The target is a WGR domain-containing protein from Phyllobacteriaceae, possibly a single domain of it: MQDKSDPAVIVSDLCSRVTGGGVSVYIQIYRLEHETAWTLEVVDHEGASTVFDDKFETDQAALDAAMRVIEDEGIRTFVDDRSGTLH

The starting design is an 86-residue minibinder: SSRRRIKGFFPVLDIYLARAARELRREGRELDIEEVARRVARYYRRLFGFISEKVVERRVERLVDYFRRNPEEFRRFLREFERLAQ

Predicted structure:
């Protein structure tokens, strides 16, 4: 690791597209090769990102967190909203 | 969990910006915003092949627009890249 200038990015097989409420979002779950925890990022159809500040011990925990937000707040919480505040 | 809405930037960007800068330097080319973004797009597509090309293009456009509106951020990246290459 010390002799590498650009560490590999490990992408989870759990990355997926989720469709609901007339929109799609892309759940990206990844980590750097030297990290032990996973990053969760949700990308909307316009390419804007929602990044979770918490890291996740497993890629499944990251996916569960994204799905819980969709269930509790609705999928549009991840979509850019030009007319109001995102939740 | 706390979360942040990001316009024109994404978390692995620093790694791909640095990689793009090294490649362009080796080729003897200028490190301009458009060329760096084009290389970043190539790396992003390899990692996240499940995302539609249209969404990838929009992410790259947001990145280019972000640096064009915030040129000091791009220059800060270049200065940090040069410092770490010492």
């Amino acid at each position: 690791m010390q002799d590498k200038s650009d560490p590999a990015v490990i992408v989870s097989d759990l990355c997926s597209r989720v469709t609901g409420g007339g929109v799609s979002v892309y759940i990206q779950i990844y980590r750097l090769e030297h990290e032990t925890a996973w990053t969760l990022e949700v990308v909307d159809h316009e390419g804007a990102s929602t990044v979770f500040d918490d890291k996740f011990e497993t890629d499944q925990a990251a996916l569960d967190a994204a799905m819980r937000v969709i269930e509790d707040e609705g999928i549009r919480t991840f979509v850019d909203d030009r007319s109001g505040t995102l939740h | 969990s706390s979360r942040r809405r990001i316009k024109g930037f994404f978390p692995v960007l620093d790694i791909y910006l640095a990689r793009a800068a090294r490649e362009l330097r080796r080729e003897g080319r200028e490190l301009d915003i458009e060329e760096v973004a084009r290389r970043v797009a190539r790396y992003y597509r390899r990692l996240f092949g499940f995302i539609s090309e249209k969404v990838v293009e929009r992410r790259v456009e947001r990145l280019v627009d972000y640096f064009r509106r915030n040129p000091e951020e791009f220059r800060r990246f270049l200065r940090e890249f040069e410092r770490l290459a010492q």

The site covered a face and an edge of the target's β-sheet. The binder's short N-terminal strand paired with the edge strand around target S49 and V51, while its helices and loops lay across target Y26, Q28, Y30 and E41. Acidic target residues, including D6, E46, D53, E73 and D80, ringed the site.

All structures and effects on binding were computed, with nothing measured. Each step was compared with the parent sequence, the best design up to that point, and only improvements were carried forward.

## Step 1: R59E

R59E was predicted to weaken binding severely. In the binder's third helix, R59 had formed a salt bridge with target E41, rested against V43 and G47, and hydrogen-bonded to S49 and the G47 backbone. The glutamate variant could not be docked reliably, so its contacts are unknown, but repulsion from target E41 is a plausible cause.

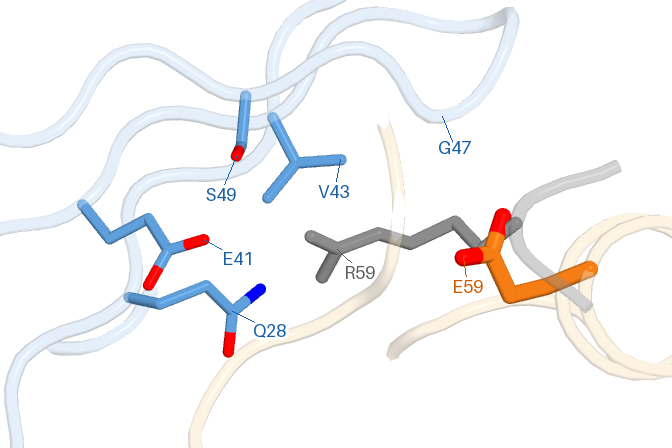
R59E near target Q28, E41, V43, G47 and S49, with the old side chain gray, the new one orange and target residues blue. Dashes in these pictures mark polar contacts in a single prediction; the description keeps to bonds found in a majority of the models.

## Step 2: K7E and F9P

K7E with F9P was predicted to be tolerated, with no clear change. These binder loop residues had only grazed target D80 and S49, respectively, and neither replacement made a lasting contact. Small gains and losses elsewhere may have offset each other.

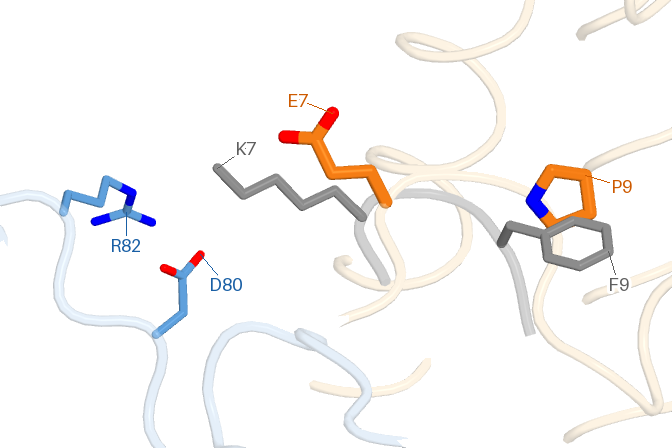
K7E and F9P with target D80 and R82.

## Step 3: V12S

With V12S, predicted affinity was essentially unchanged. V12, in the binder's first helix, leaned against target Y30. Serine kept that contact and added a hydrogen bond to it, which perhaps only made up for the lost hydrophobic surface.

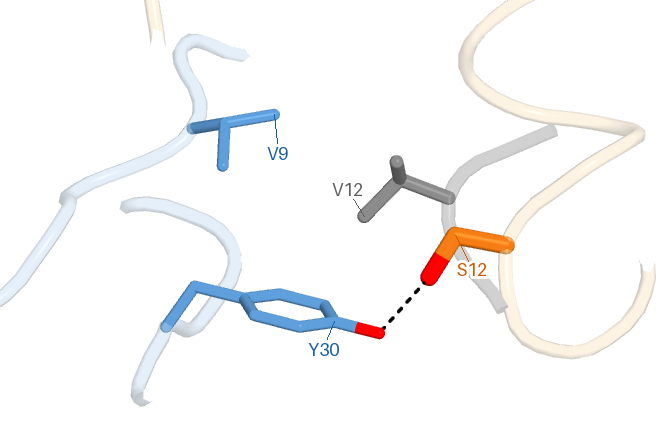
V12S beside target V9 and Y30.

## Step 4: R4S and S52F

R4S and S52F together brought a large predicted loss. On the binder's strand, serine preserved the backbone pairing with target V51 but gave up R4's salt bridge to D53. The new loop phenylalanine settled against target Y26, while neighboring binder I51 lost touch with target Q28. Either substitution could have been responsible.

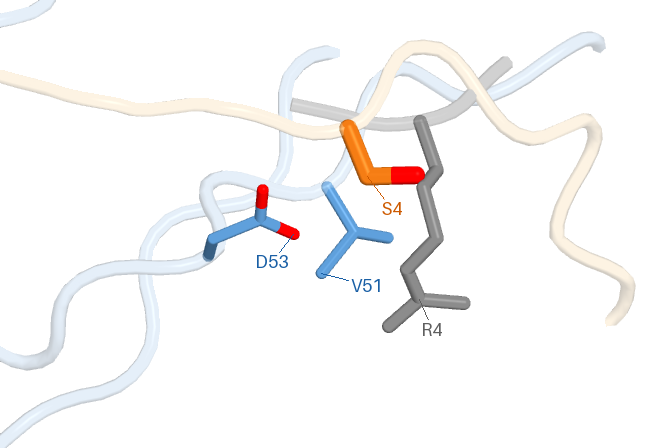
R4S with target V51 and D53.

## Step 5: F10R and R59L

Combining F10R with R59L was predicted to destabilize the complex greatly. Binder loop position 10 stayed marginal, brushing target V51 instead of E41. Leucine at 59 retained contact with target G47 but could supply none of arginine's polar bonds. That makes R59L the likelier cause, although it was not isolated.

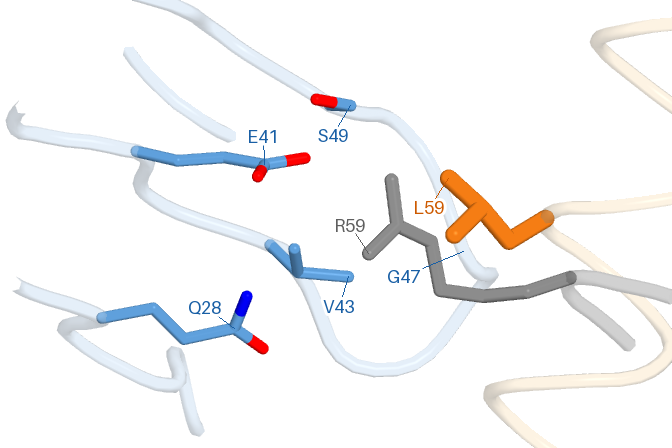
R59L among target Q28, E41, V43, G47 and S49.

## Step 6: R22H and R59N

For R22H with R59N, predicted affinity was far lower. In the binder's first helix, histidine lost R22's hydrogen bond to target S5 and salt bridge to D6. Asparagine at 59 still hydrogen-bonded to target S49 and the G47 backbone, but lacked the bridge to E41. Both substitutions removed charge pairing, so their effects could not be separated.

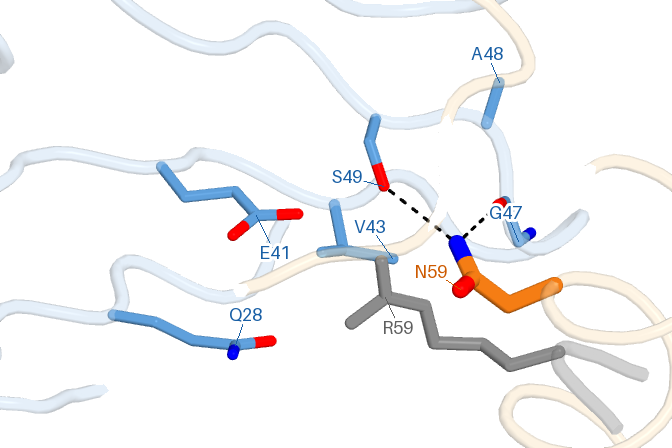
R59N with target Q28, E41, V43, G47, A48 and S49.

## Step 7: F10I and I51Y

F10I plus I51Y was predicted to be very damaging. Isoleucine at binder position 10 made no persistent contact. In the loop after the second helix, tyrosine kept I51's contacts with target Y26 and Q28, reached V43 and hydrogen-bonded to Q28. Binder F50 lost target S16, but the contacts hardly explain so large a drop.

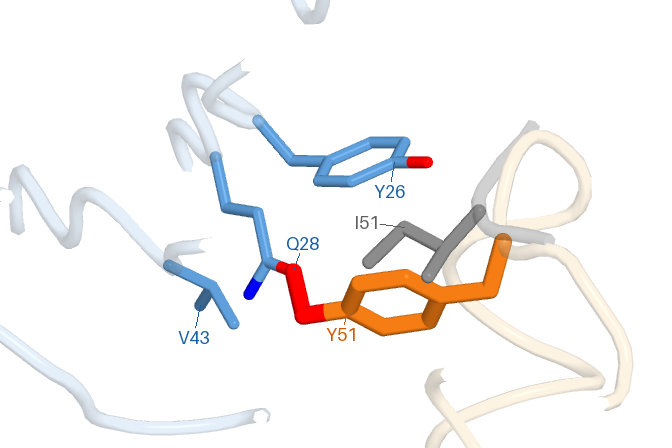
I51Y against target Y26, Q28 and V43.

## Step 8: R59Q

R59Q alone was predicted to weaken binding sharply. Of arginine's contacts, glutamine kept only target G47. Binder Y44 picked up a hydrogen bond to target E41, without rescuing the design. Since a neutral side chain also fared badly, position 59 probably needed arginine's reach and positive charge.

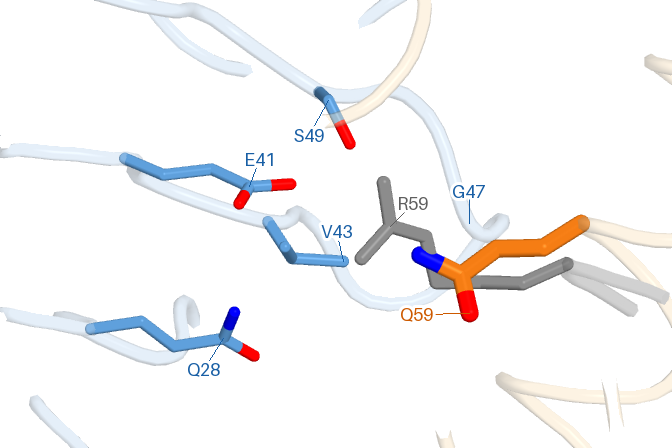
R59Q near target Q28, E41, V43, G47 and S49.

## Step 9: Y44Q

Y44Q gave a predicted loss. From the binder's second helix, Y44 had both lain against target Q28 and hydrogen-bonded to it. Glutamine held neither contact, suggesting that polarity was insufficient without the long, rigid ring to position it.

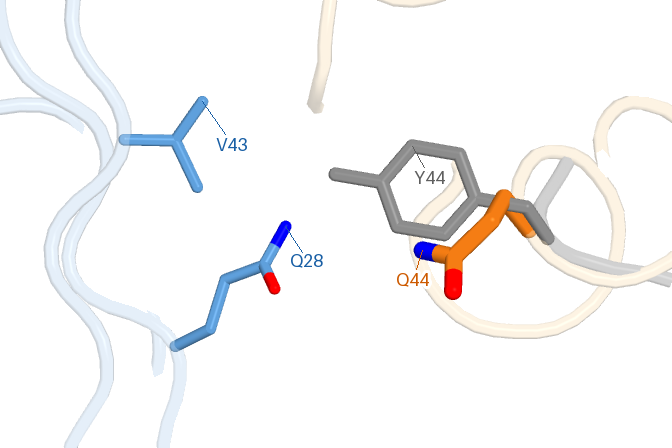
Y44Q with target Q28 and V43.

## Step 10: R3V

Predicted affinity fell with R3V. This binder strand arginine had stretched across target T50 and F52 and formed a salt bridge with E73. Valine touched only F52. It is a good strand former, but was presumably too short and nonpolar to do the rest.

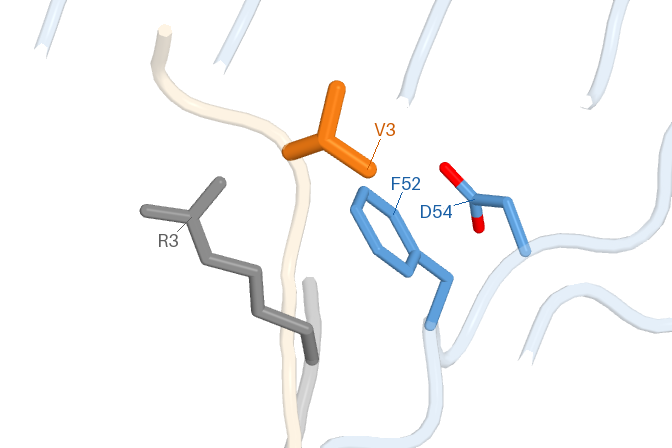
R3V near target F52 and D54, with the old binder laid onto the new pose.

## Step 11: R59L and R62Y

R59L with R62Y was predicted to destabilize the complex severely. R62, a turn beyond R59 in the binder's third helix, had hydrogen-bonded to the target's E46 backbone, covered G47 and A48, and paired with D80. No trustworthy arrangement emerged for the variant. Because other changes at 59 had already been costly, this said little about R62 itself.

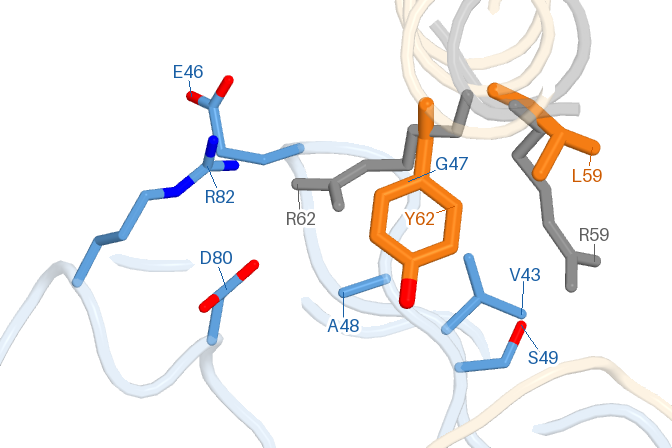
R62Y and R59L with target V43, E46, G47, A48, S49, D80 and R82.

## Step 12: F9A and L47Q

F9A with L47Q was predicted to strengthen binding, and this became the parent sequence. Alanine, like phenylalanine, stayed at the fringe of the interface. In the binder's second helix, L47 had made nonpolar contact with target V9 and V11, whereas glutamine hydrogen-bonded to the V9 backbone. Binder V12 also gained a backbone hydrogen bond to target Y30. Satisfying an exposed strand backbone may have helped, but neither substitution can take sole credit.

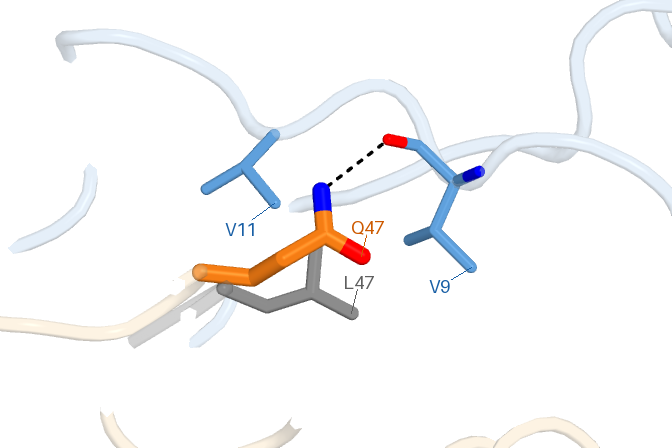
L47Q beside target V9 and V11.

## Step 13: F48L

F48L produced a large predicted loss. This binder loop phenylalanine had spanned target V11, Q28 and Y30, and leucine reached only Q28. Binder Y44 also lost its hold on target Q28, and binder V12 its hydrogen bond to Y30. The broad ring apparently both covered the sheet and supported surrounding contacts.

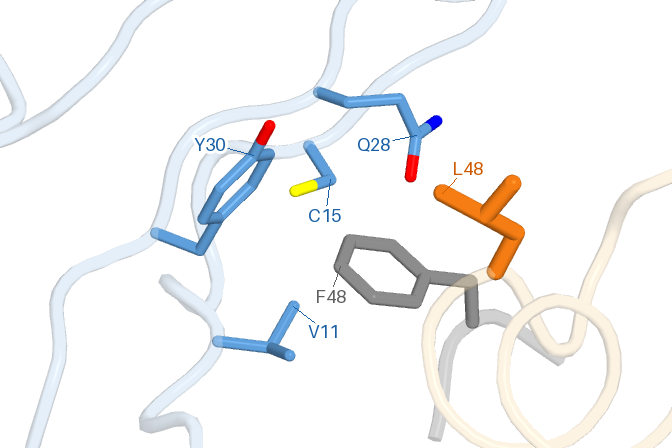
F48L with target V11, C15, Q28 and Y30.

## Step 14: A9F and R59E

A9F with R59E was predicted to be highly damaging. The restored binder phenylalanine found no stable partner. Glutamate at 59 lost the parent's salt bridge to target E41 and hydrogen bonds to Q28 and S49, and the binder shifted. The new acid sat close to target E41, consistent with the repulsion suspected in step 1.

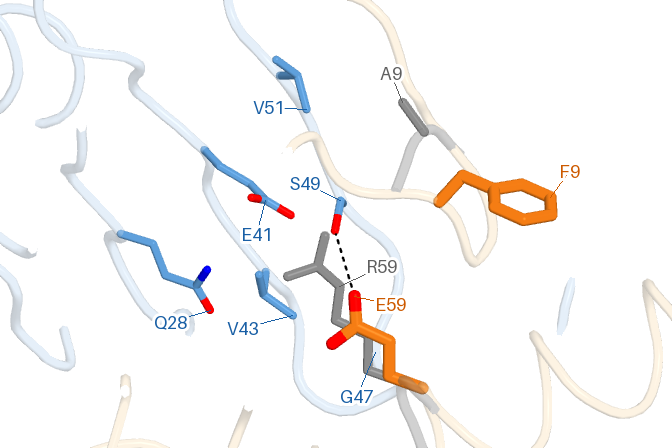
R59E and A9F with target Q28, E41, V43, G47, S49 and V51.

## Step 15: F10T

F10T was predicted to be advantageous and joined F9A and L47Q in the parent sequence. Phenylalanine in this binder loop had no consistent target contact, while threonine hydrogen-bonded to target E41 and nestled against E41 and V51. A compact side chain with both a hydroxyl and a methyl group seems to suit this mixed surface. The strand contacts also rearranged, with binder S2 replacing R4 in pairing with the target's D53 backbone.

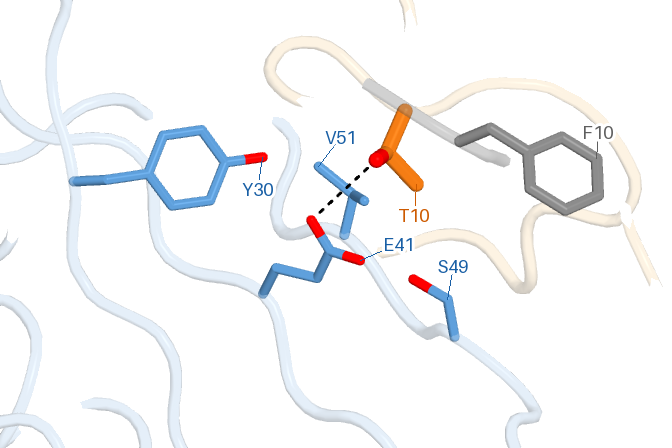
F10T among target Y30, E41, S49 and V51.

## Step 16: P11N and R19Q

With P11N and R19Q, both in the binder's first helix, predicted affinity was lower. Asparagine, like proline, only skimmed the target sheet. Glutamine lost R19's salt bridge to target D6 and hydrogen bond to the P7 backbone, and binder S2 let go of target D53. The missing charge is a reasonable explanation, though removing proline may also have loosened the start of the helix.

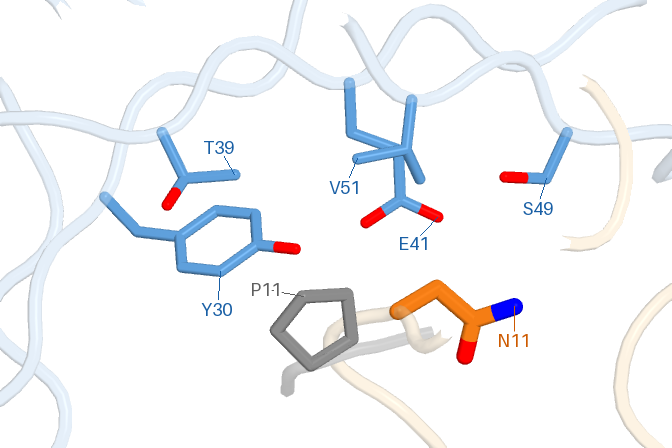
P11N near target Y30, T39, E41, S49 and V51.

## Step 17: R3K and T10Y

R3K with T10Y was predicted to weaken binding. Despite keeping the charge, lysine lost binder R3's contacts with target T50, F52, V69, E73 and T77 and merely approached D54. Tyrosine lost binder T10's hydrogen bond to target E41, perhaps because its hydroxyl sat too far out. The strand pairing shifted too, and the cost could not be assigned to one substitution.

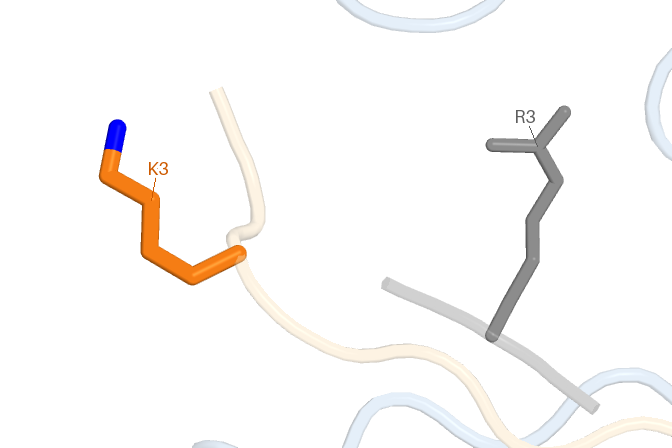
R3K, with the old binder laid onto the new pose and no target residue close enough to draw.

## Step 18: I51Y

I51Y on its own led to a large predicted loss. Binder I51 had fitted against target Y26 and Q28, whereas tyrosine touched C15 and Y26 and left Q28. Binder R58 and R59 also lost contacts with target H45 and S49, respectively. Tyrosine sat differently here than in step 7, yet both designs suffered, suggesting that the ring was too bulky for this spot.

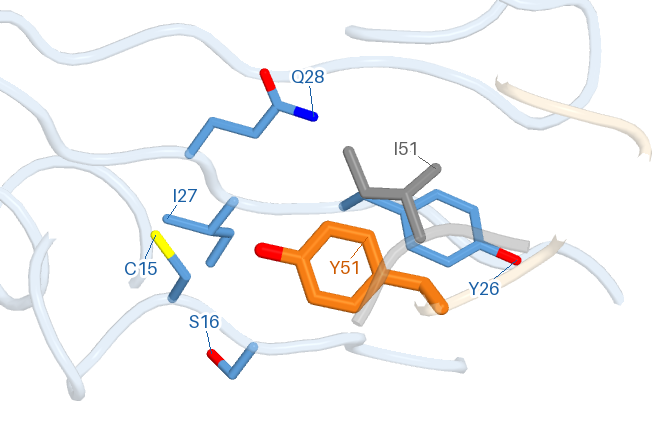
I51Y with target C15, S16, Y26, I27 and Q28.

## What the predictions favor

The best design came from step 15 and carried F9A, F10T and L47Q, a large predicted gain over the start with a confidently modelled interface: SSRRRIKGATPVLDIYLARAARELRREGRELDIEEVARRVARYYRRQFGFISEKVVERRVERLVDYFRRNPEEFRRFLREFERLAQ

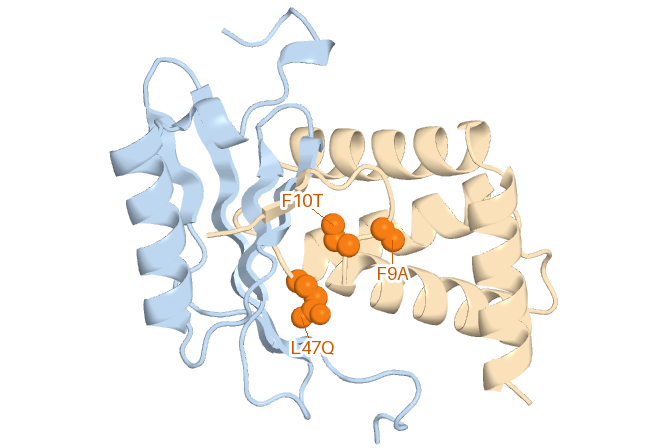
The final complex, with the target pale blue, the binder pale orange and side chains that differ from the start as orange spheres.

The predictions favor a binder that extends the target's sheet through backbone pairing and meets its acidic rim with arginines. Binder R3 reached target E73, R4 paired with D53, R5 and R62 with D80, and R19 and R22 with D6. Of these, only R3 was changed alone, so the case for the others is less direct. Binder position 59 strongly favored arginine over every replacement tried, although its salt bridge to target E41 was absent from the final model.

On the sheet face, the favored binder side chains were an aromatic ring at 48 over target V11, Q28 and Y30, tyrosine at 44 for target Q28, and compact isoleucine at 51 against target Y26. Small, polar threonine at 10 suited target E41. Glutamine at 47, bonding to the target's V9 backbone, was favored in combination with alanine at 9. Binder positions 7, 9 and 12 tolerated some variation.

The changes to avoid, by these predictions, are an acid or neutral residue at binder position 59, smaller side chains at 3, 44 or 48, and tyrosine at 51. An added hydrogen bond did not by itself guarantee higher predicted affinity.